The target is the Ragulator complex protein LAMTOR2 homolog from Caenorhabditis elegans.

Target sequence: MLKQKALVDVLGQVNTSGVDGSWLFNKEGLLLAYVGSEQKAVASNVSSALIASVWAALERRANDLKETILVLENGVIGCTLVARTMLLAVKADKSADLGMVRAKLHTLAAYLEQPILSISHDLG

Starting antibody Fv, numbered sequentially along each chain: VH: QVQLQQWGAGLLKPSETLSLTCAVYGGSFEDSLWSWIRQPPGKGLEWIGEILDGEYPNYNPSLKSRVTMSVDTSKNQFSLKVSSVTAADTAVYFCARRDIYSIYMDVWGKGTTVTVSS VL: QSVLTQPPSASGTPGQRVSISCSGSSSNSGGLLVWWYQQLPGTAPKLLIFNTDKRPSGVPDRFSGSKSGTSASLAISGLRSEDEADYYCAAPDISLGGTVFGTGTKVTVL

The two are predicted to dock like this:
């Protein structure tokens, strides 16, 4: 079972080098965990519900959607699927290197794959 | 099915620029990270960096100021440059492939020995 | 910066079981996700184990991986002289978005 403290810690690890927020949530937008600046999240008007809505819309048009990049006025959000059931998103400021942002996103997603699968089995 | 061939100059003087090339066979640059790793004589492996989709480099911070990676998509090749070399840069240099969704390096080049004279 | 520590050496006689540990720093508090490489003398590393305990096609089943907490292990059962090599664990570095390699273990077959 993935413990809340461990989840917050690993989400916090991704928040370096221009990445300032990370979210783990289900496809309906229900937040499981968030680490980051609340002031920057509010200023950008970004929520897990918004990201989940964009994912759902794109998933209907895509065959096997693996990633979305949302370009904001003052930054970017990368979002990917974890264990077919959860979404992981990271937010970076405008100066951040997109390759670094994508590398961090998918590295964290791969790290979370088995822990999240364990939660699904425990609850299901 | 992906295979990597690498080459470059193996003997350098201090302050010169190391330049290595890796050719990619049987694959494309999409959704892959193309990596460089080095191994000094008798020592372990050190990740230098990688480039995503041929566009977006990500470098080891300890080397970032001296390292440049680039891609030539028309030749299916990616390259490493390390500026201002010293004897500490003497090593075997490997290119490798990492799929962005699987995080391990599954294909490696055979290595290029680089010696920087003292 | 993450550090993956391995014993510098391990040895056994033919037929024995040898285990190699890989210990992460406390920055990897959700458990250790690792892969293992075998490096025969004078060659490039070869993927031996991925995702902690999975074997690629063509890797003998006498190689196995496991984890416990912040530690992972590679086990070689039925040790053979051809297993004499250097072995490296590797793990994601989440803060870099890249890879960290373990310090390496030389396996000697006595």
């Amino acid at each position: 079972m993935l413990k809340q403290k461990a989840l917050v810690d690993v989400l916090g690890q991704v928040n370096t080098s221009g990445v300032d927020g990370s979210w783990l949530f289900n496809k309906e937008g229900l937040l499981l965990a968030y680490v980051g600046s609340e002031q920057k999240a509010v200023a950008s008007n970004v929520s897990s519900a918004l990201i989940a809505s964009v994912w759902a819309a794109l998933e209907r048009r895509a065959n096997d959607l693996k990633e979305t990049i949302l370009v904001l006025e003052n930054g970017v959000i990368g979002c990917t699927l974890v264990a077919r059931t959860m979404l992981l998103a990271v937010k970076a400021d405008k100066s951040a290197d997109l390759g670094m942002v994508r590398a961090k996103l998918h590295t964290l997603a791969a790290y979370l794959e088995q822990p999240i699968l364990s939660i699904s089995h425990d609850l299901g | 099915q992906v295979q990597l061939q690498q080459w470059g100059a193996g003997l350098l003087k201090p302050s010169e620029t190391l330049s290595l090339t890796c050719a990619v066979y049987g694959g494309s640059f999409e959704d892959s990270l193309w990596s460089w790793i080095r191994q000094p004589p008798g020592k372990g492996l050190e990740w230098i960096g990688e480039i995503l989709d041929g566009e977006y480099p990500n470098y080891n911070p300890s080397l970032k100021s001296r390292v440049t990676m680039s891609v030539d998509t028309s030749k299916n090749q990616f390259s490493l440059k390390v500026s201002s070399v010293t004897a500490a840069d003497t090593a075997v240099y490997f290119c490798a492939r990492r799929d962005i969704y699987s995080i391990y390096m599954d294909v490696w080049g055979k290595g290029t020995t680089v010696t920087v004279s003292s | 910066q993450s550090v993956l520590t391995q014993p510098p050496s391990a040895s056994g006689t033919p037929g024995q079981r040898v285990s190699i540990s890989c210990s992460g720093s406390s920055s990897n508090s959700g458990g250790l996700l690792v892969w293992w490489y075998q490096q025969l003398p004078g060659t490039a590393p070869k993927l031996l184990i991925f995702n902690t305990d999975k074997r690629p096609s063509g890797v003998p089943d006498r190689f196995s991986g496991s984890k416990s907490g912040t530690s992972a292990s590679l086990a070689i059962s039925g040790l053979r002289s051809e297993d004499e090599a250097d072995y490296y664990c590797a793990a994601p570095d989440i803060s870099l978005g890249g890879t960290v390699f373990g310090t390496g273990t030389k396996v000697t077959v006595l």

All structures and binding effects here are model predictions, and experiments could show something different.

VH E55G with VL S95R is predicted to strengthen binding, and this candidate becomes the parent. VL Arg95 keeps the backbone hydrogen bond to target Lys104 and trades the one to Thr16 for packing, which its longer side chain allows. VH position 55 has no lasting contact before or after, though either swap could contribute.

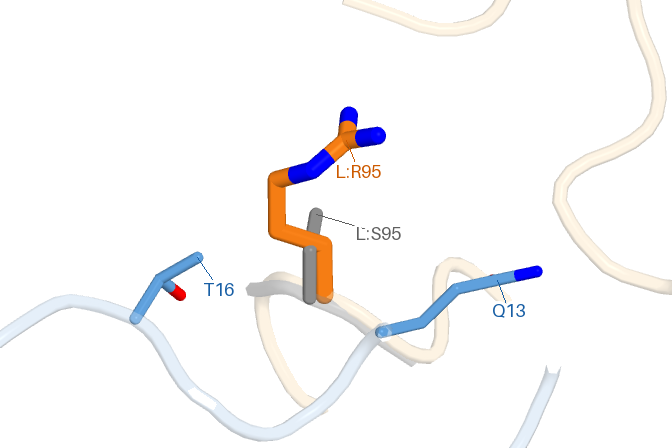
VL S95R, with the old side chain gray, the new one orange, and target Gln13 and Thr16 blue. Only one of the repeated predictions is pictured each time, with dashes for its possible hydrogen bonds; the description keeps to bonds found in a majority of the models.

VH L52Q/S102Y is predicted to bind worse than the parent. VH Gln52 still lies against target Arg102 and adds hydrogen bonds to it and the Gly99 backbone. However, VH Tyr102 finds no stable partner, and VH Asp31 loses its salt bridge to target Lys66. The new bonds may not repay the cost of desolvating an amide.

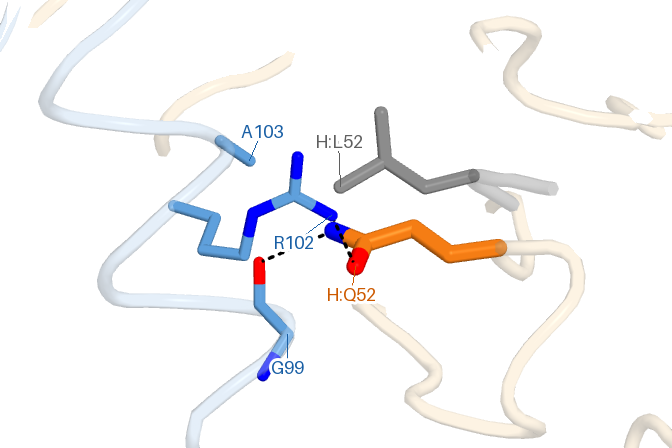
VH L52Q beside target Gly99, Arg102 and Ala103.

For VL L33T/R95E, the predicted effect is negative. VL Leu33 rests on target Tyr111, whereas the smaller, polar threonine only grazes it. VL Glu95 keeps the backbone bond to target Lys104 but lets go of Thr16. Lost packing at either site could explain the decline.

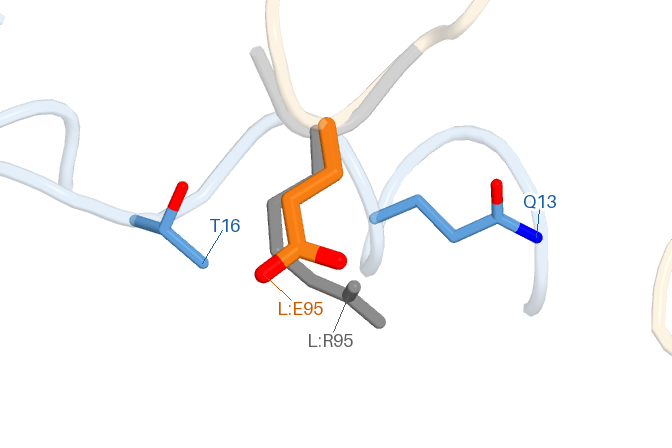
VL R95E near target Gln13 and Thr16.

VL S29W/L33V/R95K is predicted to weaken binding. VL Trp29 gives up serine's hydrogen bond to target Asp9 and spreads over a largely hydrophobic patch including Leu7, Leu112 and Ile116. VL Lys95 preserves arginine's contacts, but VL Val33 and Gly31 both lose their hold on target Tyr111. The extra surface apparently does not compensate.

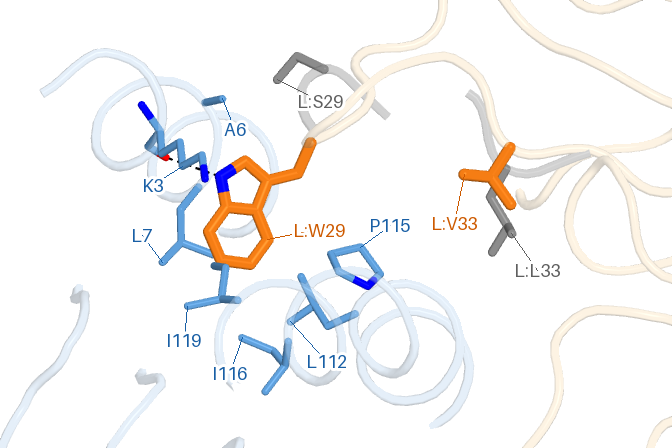
VL S29W/L33V with target Leu7, Leu112, Ile116 and neighbours, the old binder overlaid on the new pose.

The candidate VL G31L/I94L/G97M is predicted to bind better and becomes the parent. VL Leu31 retains the backbone bond to target Tyr111 and adds packing against Leu2, Ala6, Val10, Tyr111 and Pro115. VL Met97 settles onto target Ala103, Lys104 and Thr107, which glycine hardly reaches. VL Leu94 drops isoleucine's contacts with target Val10 and Leu108. The pose shifts, and the VH Asp31 salt bridge moves from target Lys66 to Arg102. Nonpolar bulk in place of glycine plausibly helps, but no swap is isolated.

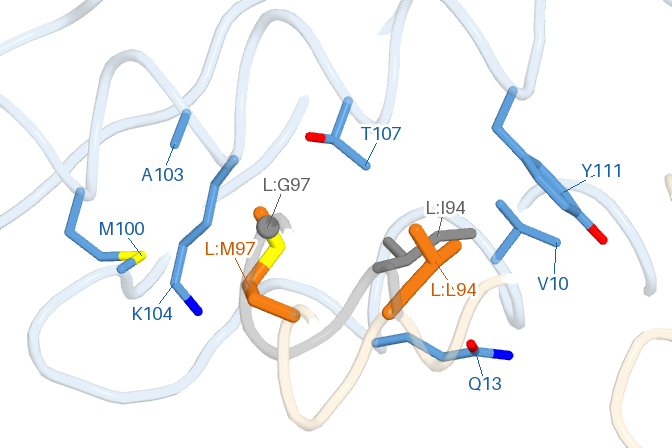
VL I94L/G97M among target Gln13, Ala103, Lys104, Thr107 and Tyr111.

With VL S29V/L33I, predicted binding is far worse. VL Val29 reaches target Leu2 and Ala6, while VL Leu31 loses target Leu2 and Val10. VL position 33 leaves target Tyr111 for Gln114, and the binder repositions. Together the swaps may disturb how this loop fits the hydrophobic patch.

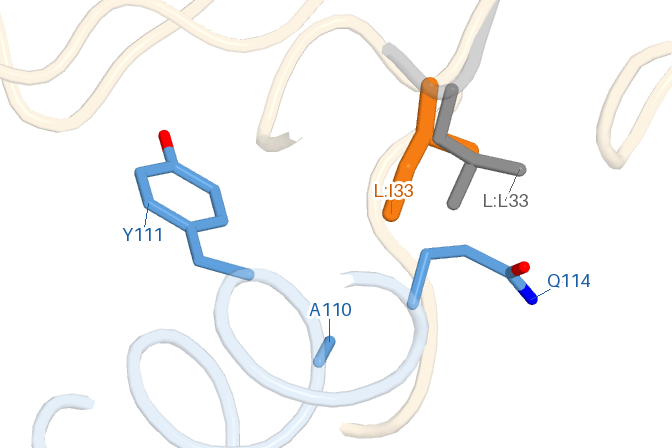
VL L33I with target Ala110, Tyr111 and Gln114, the old binder overlaid on the new pose.

VL N28L/L31I leaves predicted binding about unchanged, so the parent stays. VL Leu28 cannot make asparagine's side-chain hydrogen bonds to target Gln13 and Tyr111, and VL Ile31 gives up leucine's broad packing. New hydrogen bonds, from VH Ile100 to target Thr107 and VL Ser29 to target Asp9, may offset these losses.

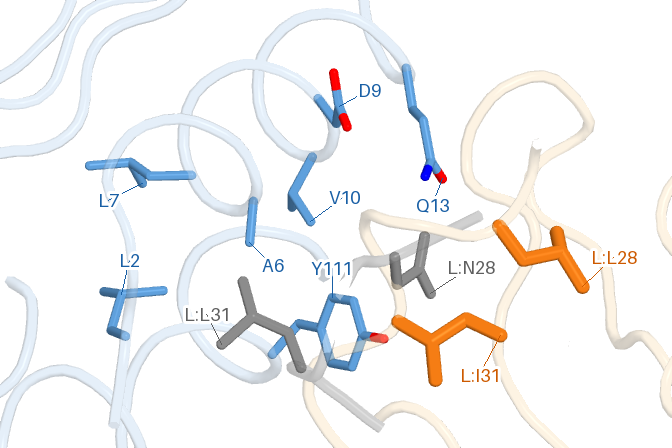
VL N28L/L31I facing target Leu2, Val10, Gln13 and Tyr111.

VL N28H/L94S is predicted to weaken binding greatly. In the parent, VL Asn28 hydrogen-bonds to target Gln13 and Tyr111, and VL Leu94 lies against the same pair. Changing both may undermine that shared site, but the candidate's placement is too uncertain to read contacts from.

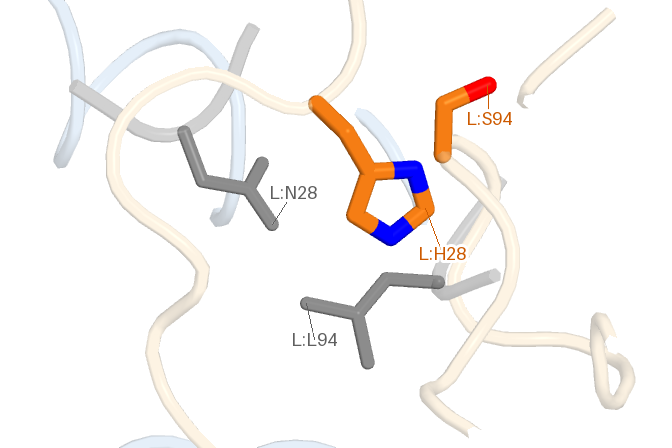
VL N28H/L94S, the old binder overlaid on the new pose, with no target residue near enough to draw.

The predicted effect of VL L32F/L33V is neutral, and the pair is not kept. VL Phe32 only brushes target Tyr111, as leucine does, so the ring seems to add little. VL Val33 keeps target Tyr111 and adds Pro115, suggesting that a shorter nonpolar side chain suffices.

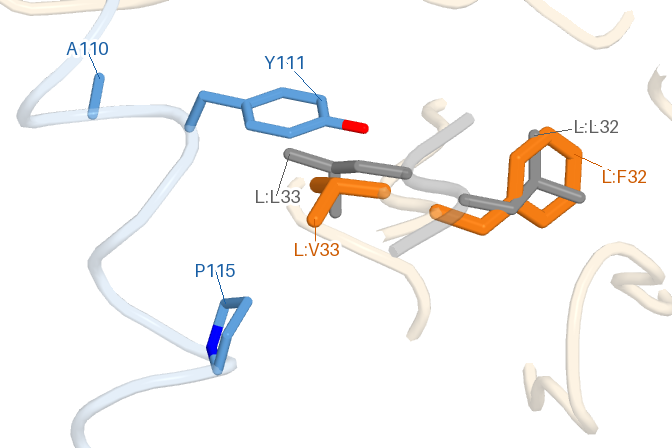
VL L32F/L33V beside target Ala110, Tyr111 and Pro115.

VL L31I/L33V is predicted to bind slightly better and becomes the parent. VL Ile31 largely withdraws from the patch around target Leu2, but VL Leu32 moves onto it, and VL Val33 covers target Tyr111 and Pro115. The VH Ile100 backbone also gains hydrogen bonds to target Thr107. Each swap has appeared in a neutral candidate, so the small gain may depend on their pairing.

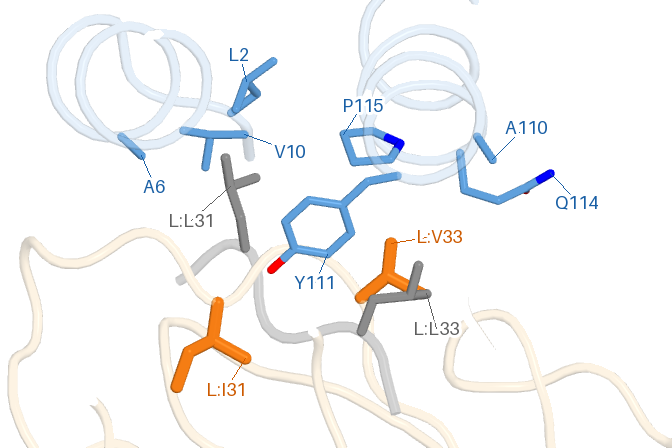
VL L31I/L33V with target Leu2, Val10, Tyr111 and Pro115.

Predicted binding weakens with VL G30V/P92I. VL Val30 loses glycine's backbone hydrogen bond to target Tyr111, perhaps because a branched residue cannot adopt the same backbone shape. VL Ile92 meets target Thr107 instead of Tyr111, and VH Ile100 loses its bond to the target Thr107 backbone.

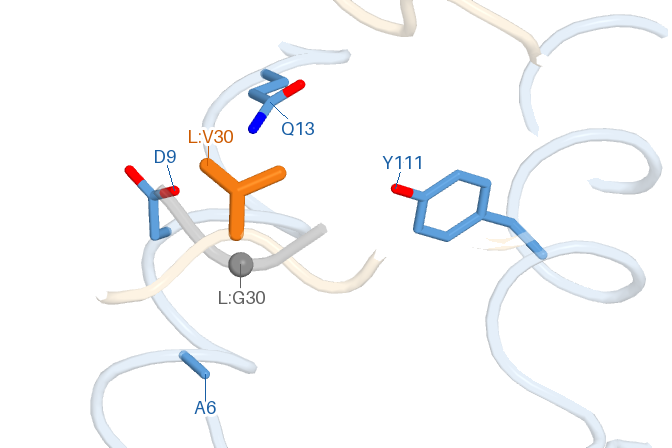
VL G30V near target Ala6, Asp9, Gln13 and Tyr111.

VH G54S with VL I31L/V33I is predicted to bind about as well as the parent, which stays. VH Ser54 adds a hydrogen bond to target Asp97, VL Leu31 regains its broad packing, and VL Ile33 matches valine's contacts. VH Ile100 loses its bonds to target Thr107, possibly cancelling the gains.

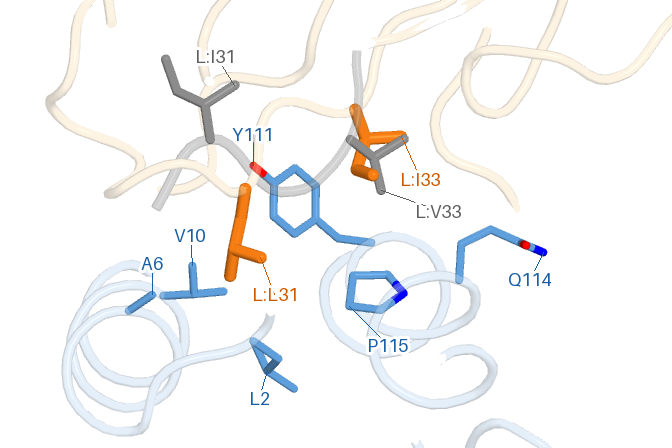
VL I31L/V33I with target Leu2, Val10, Tyr111 and Pro115.

VH L52H with VL S29K makes no clear predicted difference and is not carried forward. VH His52 stays on target Gly99 and exchanges packing against Met100 for a hydrogen bond to Asp97, seemingly an even trade. VL Lys29, like serine, only skims the target near Asp9.

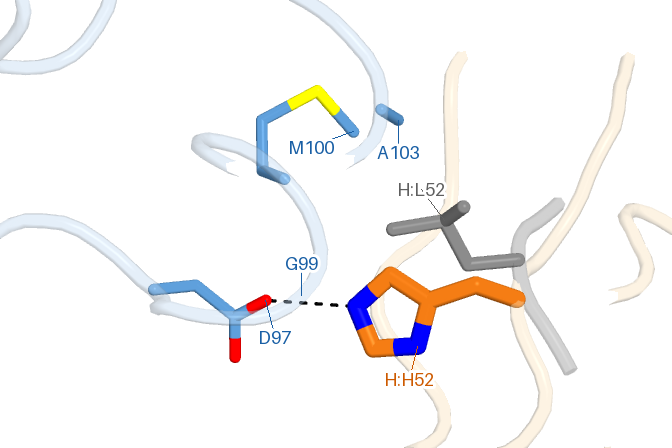
VH L52H beside target Asp97, Gly99 and Met100.

For VH S102K with VL P92I, predicted binding holds level, and the parent is retained. VH position 102 remains at the fringe, near target Ala110. VL Ile92 reaches target Thr107 while keeping Tyr111. Its tolerance here hints that VL G30V is the costlier swap in the earlier pair.

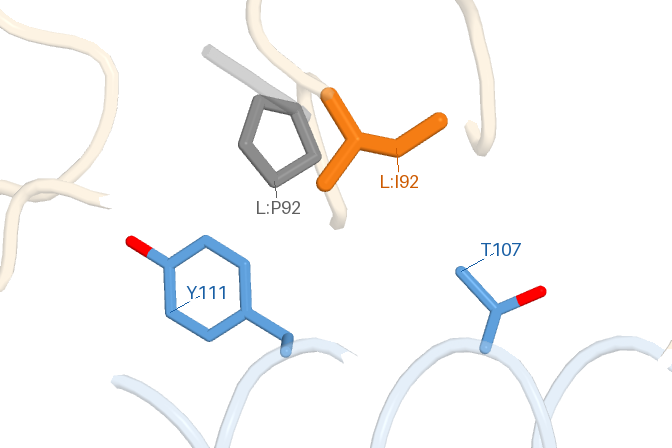
VL P92I against target Thr107 and Tyr111.

VH S102G with VL N28I is predicted to bind worse. VL Ile28 packs against target Val10, Gln13 and Tyr111, where this parent's asparagine makes no lasting contact. VH Gly102 loses serine's faint contacts, VH Arg98 its hydrogen bond to target Thr107, and VH Ile100 its packing against target Ala103. Glycine may loosen that VH loop, though the two swaps cannot be separated.

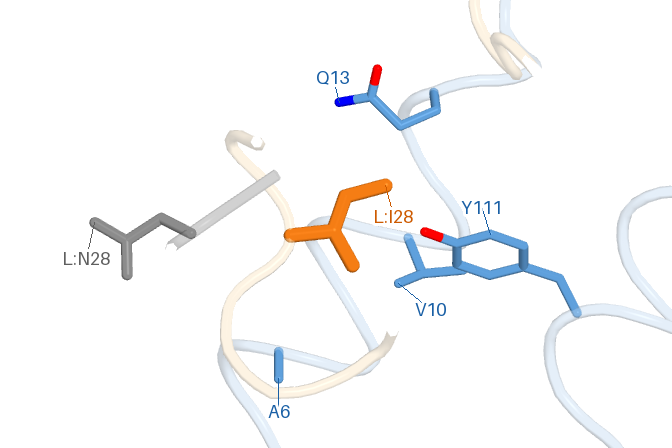
VL N28I with target Val10, Gln13 and Tyr111, the old binder overlaid on the new pose.

The best design carries VH E55G and VL G31I/L33V/I94L/S95R/G97M. It is predicted to bind far better than the start, with a confidently modelled interface.

Its sequence: VH: QVQLQQWGAGLLKPSETLSLTCAVYGGSFEDSLWSWIRQPPGKGLEWIGEILDGGYPNYNPSLKSRVTMSVDTSKNQFSLKVSSVTAADTAVYFCARRDIYSIYMDVWGKGTTVTVSS VL: QSVLTQPPSASGTPGQRVSISCSGSSSNSGILVVWWYQQLPGTAPKLLIFNTDKRPSGVPDRFSGSKSGTSASLAISGLRSEDEADYYCAAPDLRLMGTVFGTGTKVTVL

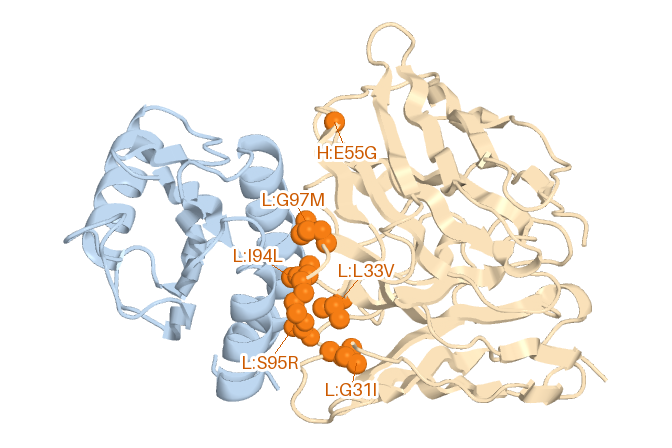
The final complex, with the target pale blue, the binder pale orange and side chains changed from the start as orange spheres.

The predictions favor moderately sized nonpolar side chains against the target's helices, supported by backbone hydrogen bonds. Target Tyr111 is central, enclosed by VL Leu32, Val33 and Pro92 and bonded to the VL Gly30 backbone. VL Leu94 and the long VL Arg95 cover the area around target Gln13, while flexible VL Met97 spans target Met100 to Thr107. VH contributes nonpolar or aromatic residues at 52, 56, 100, 101 and 103, an acidic Asp31 for target Arg102, and Arg98 to hydrogen-bond with target Thr107.

All swaps come in combinations, so the cautions are tentative. The predictions disfavor candidates with small polar residues at VL 33 or 94, glutamate at VL 95, hydrophobic residues at VL 29, or valine at VL 30. They favor preserving the fit around target Tyr111 and Thr107 over adding contacts at its expense.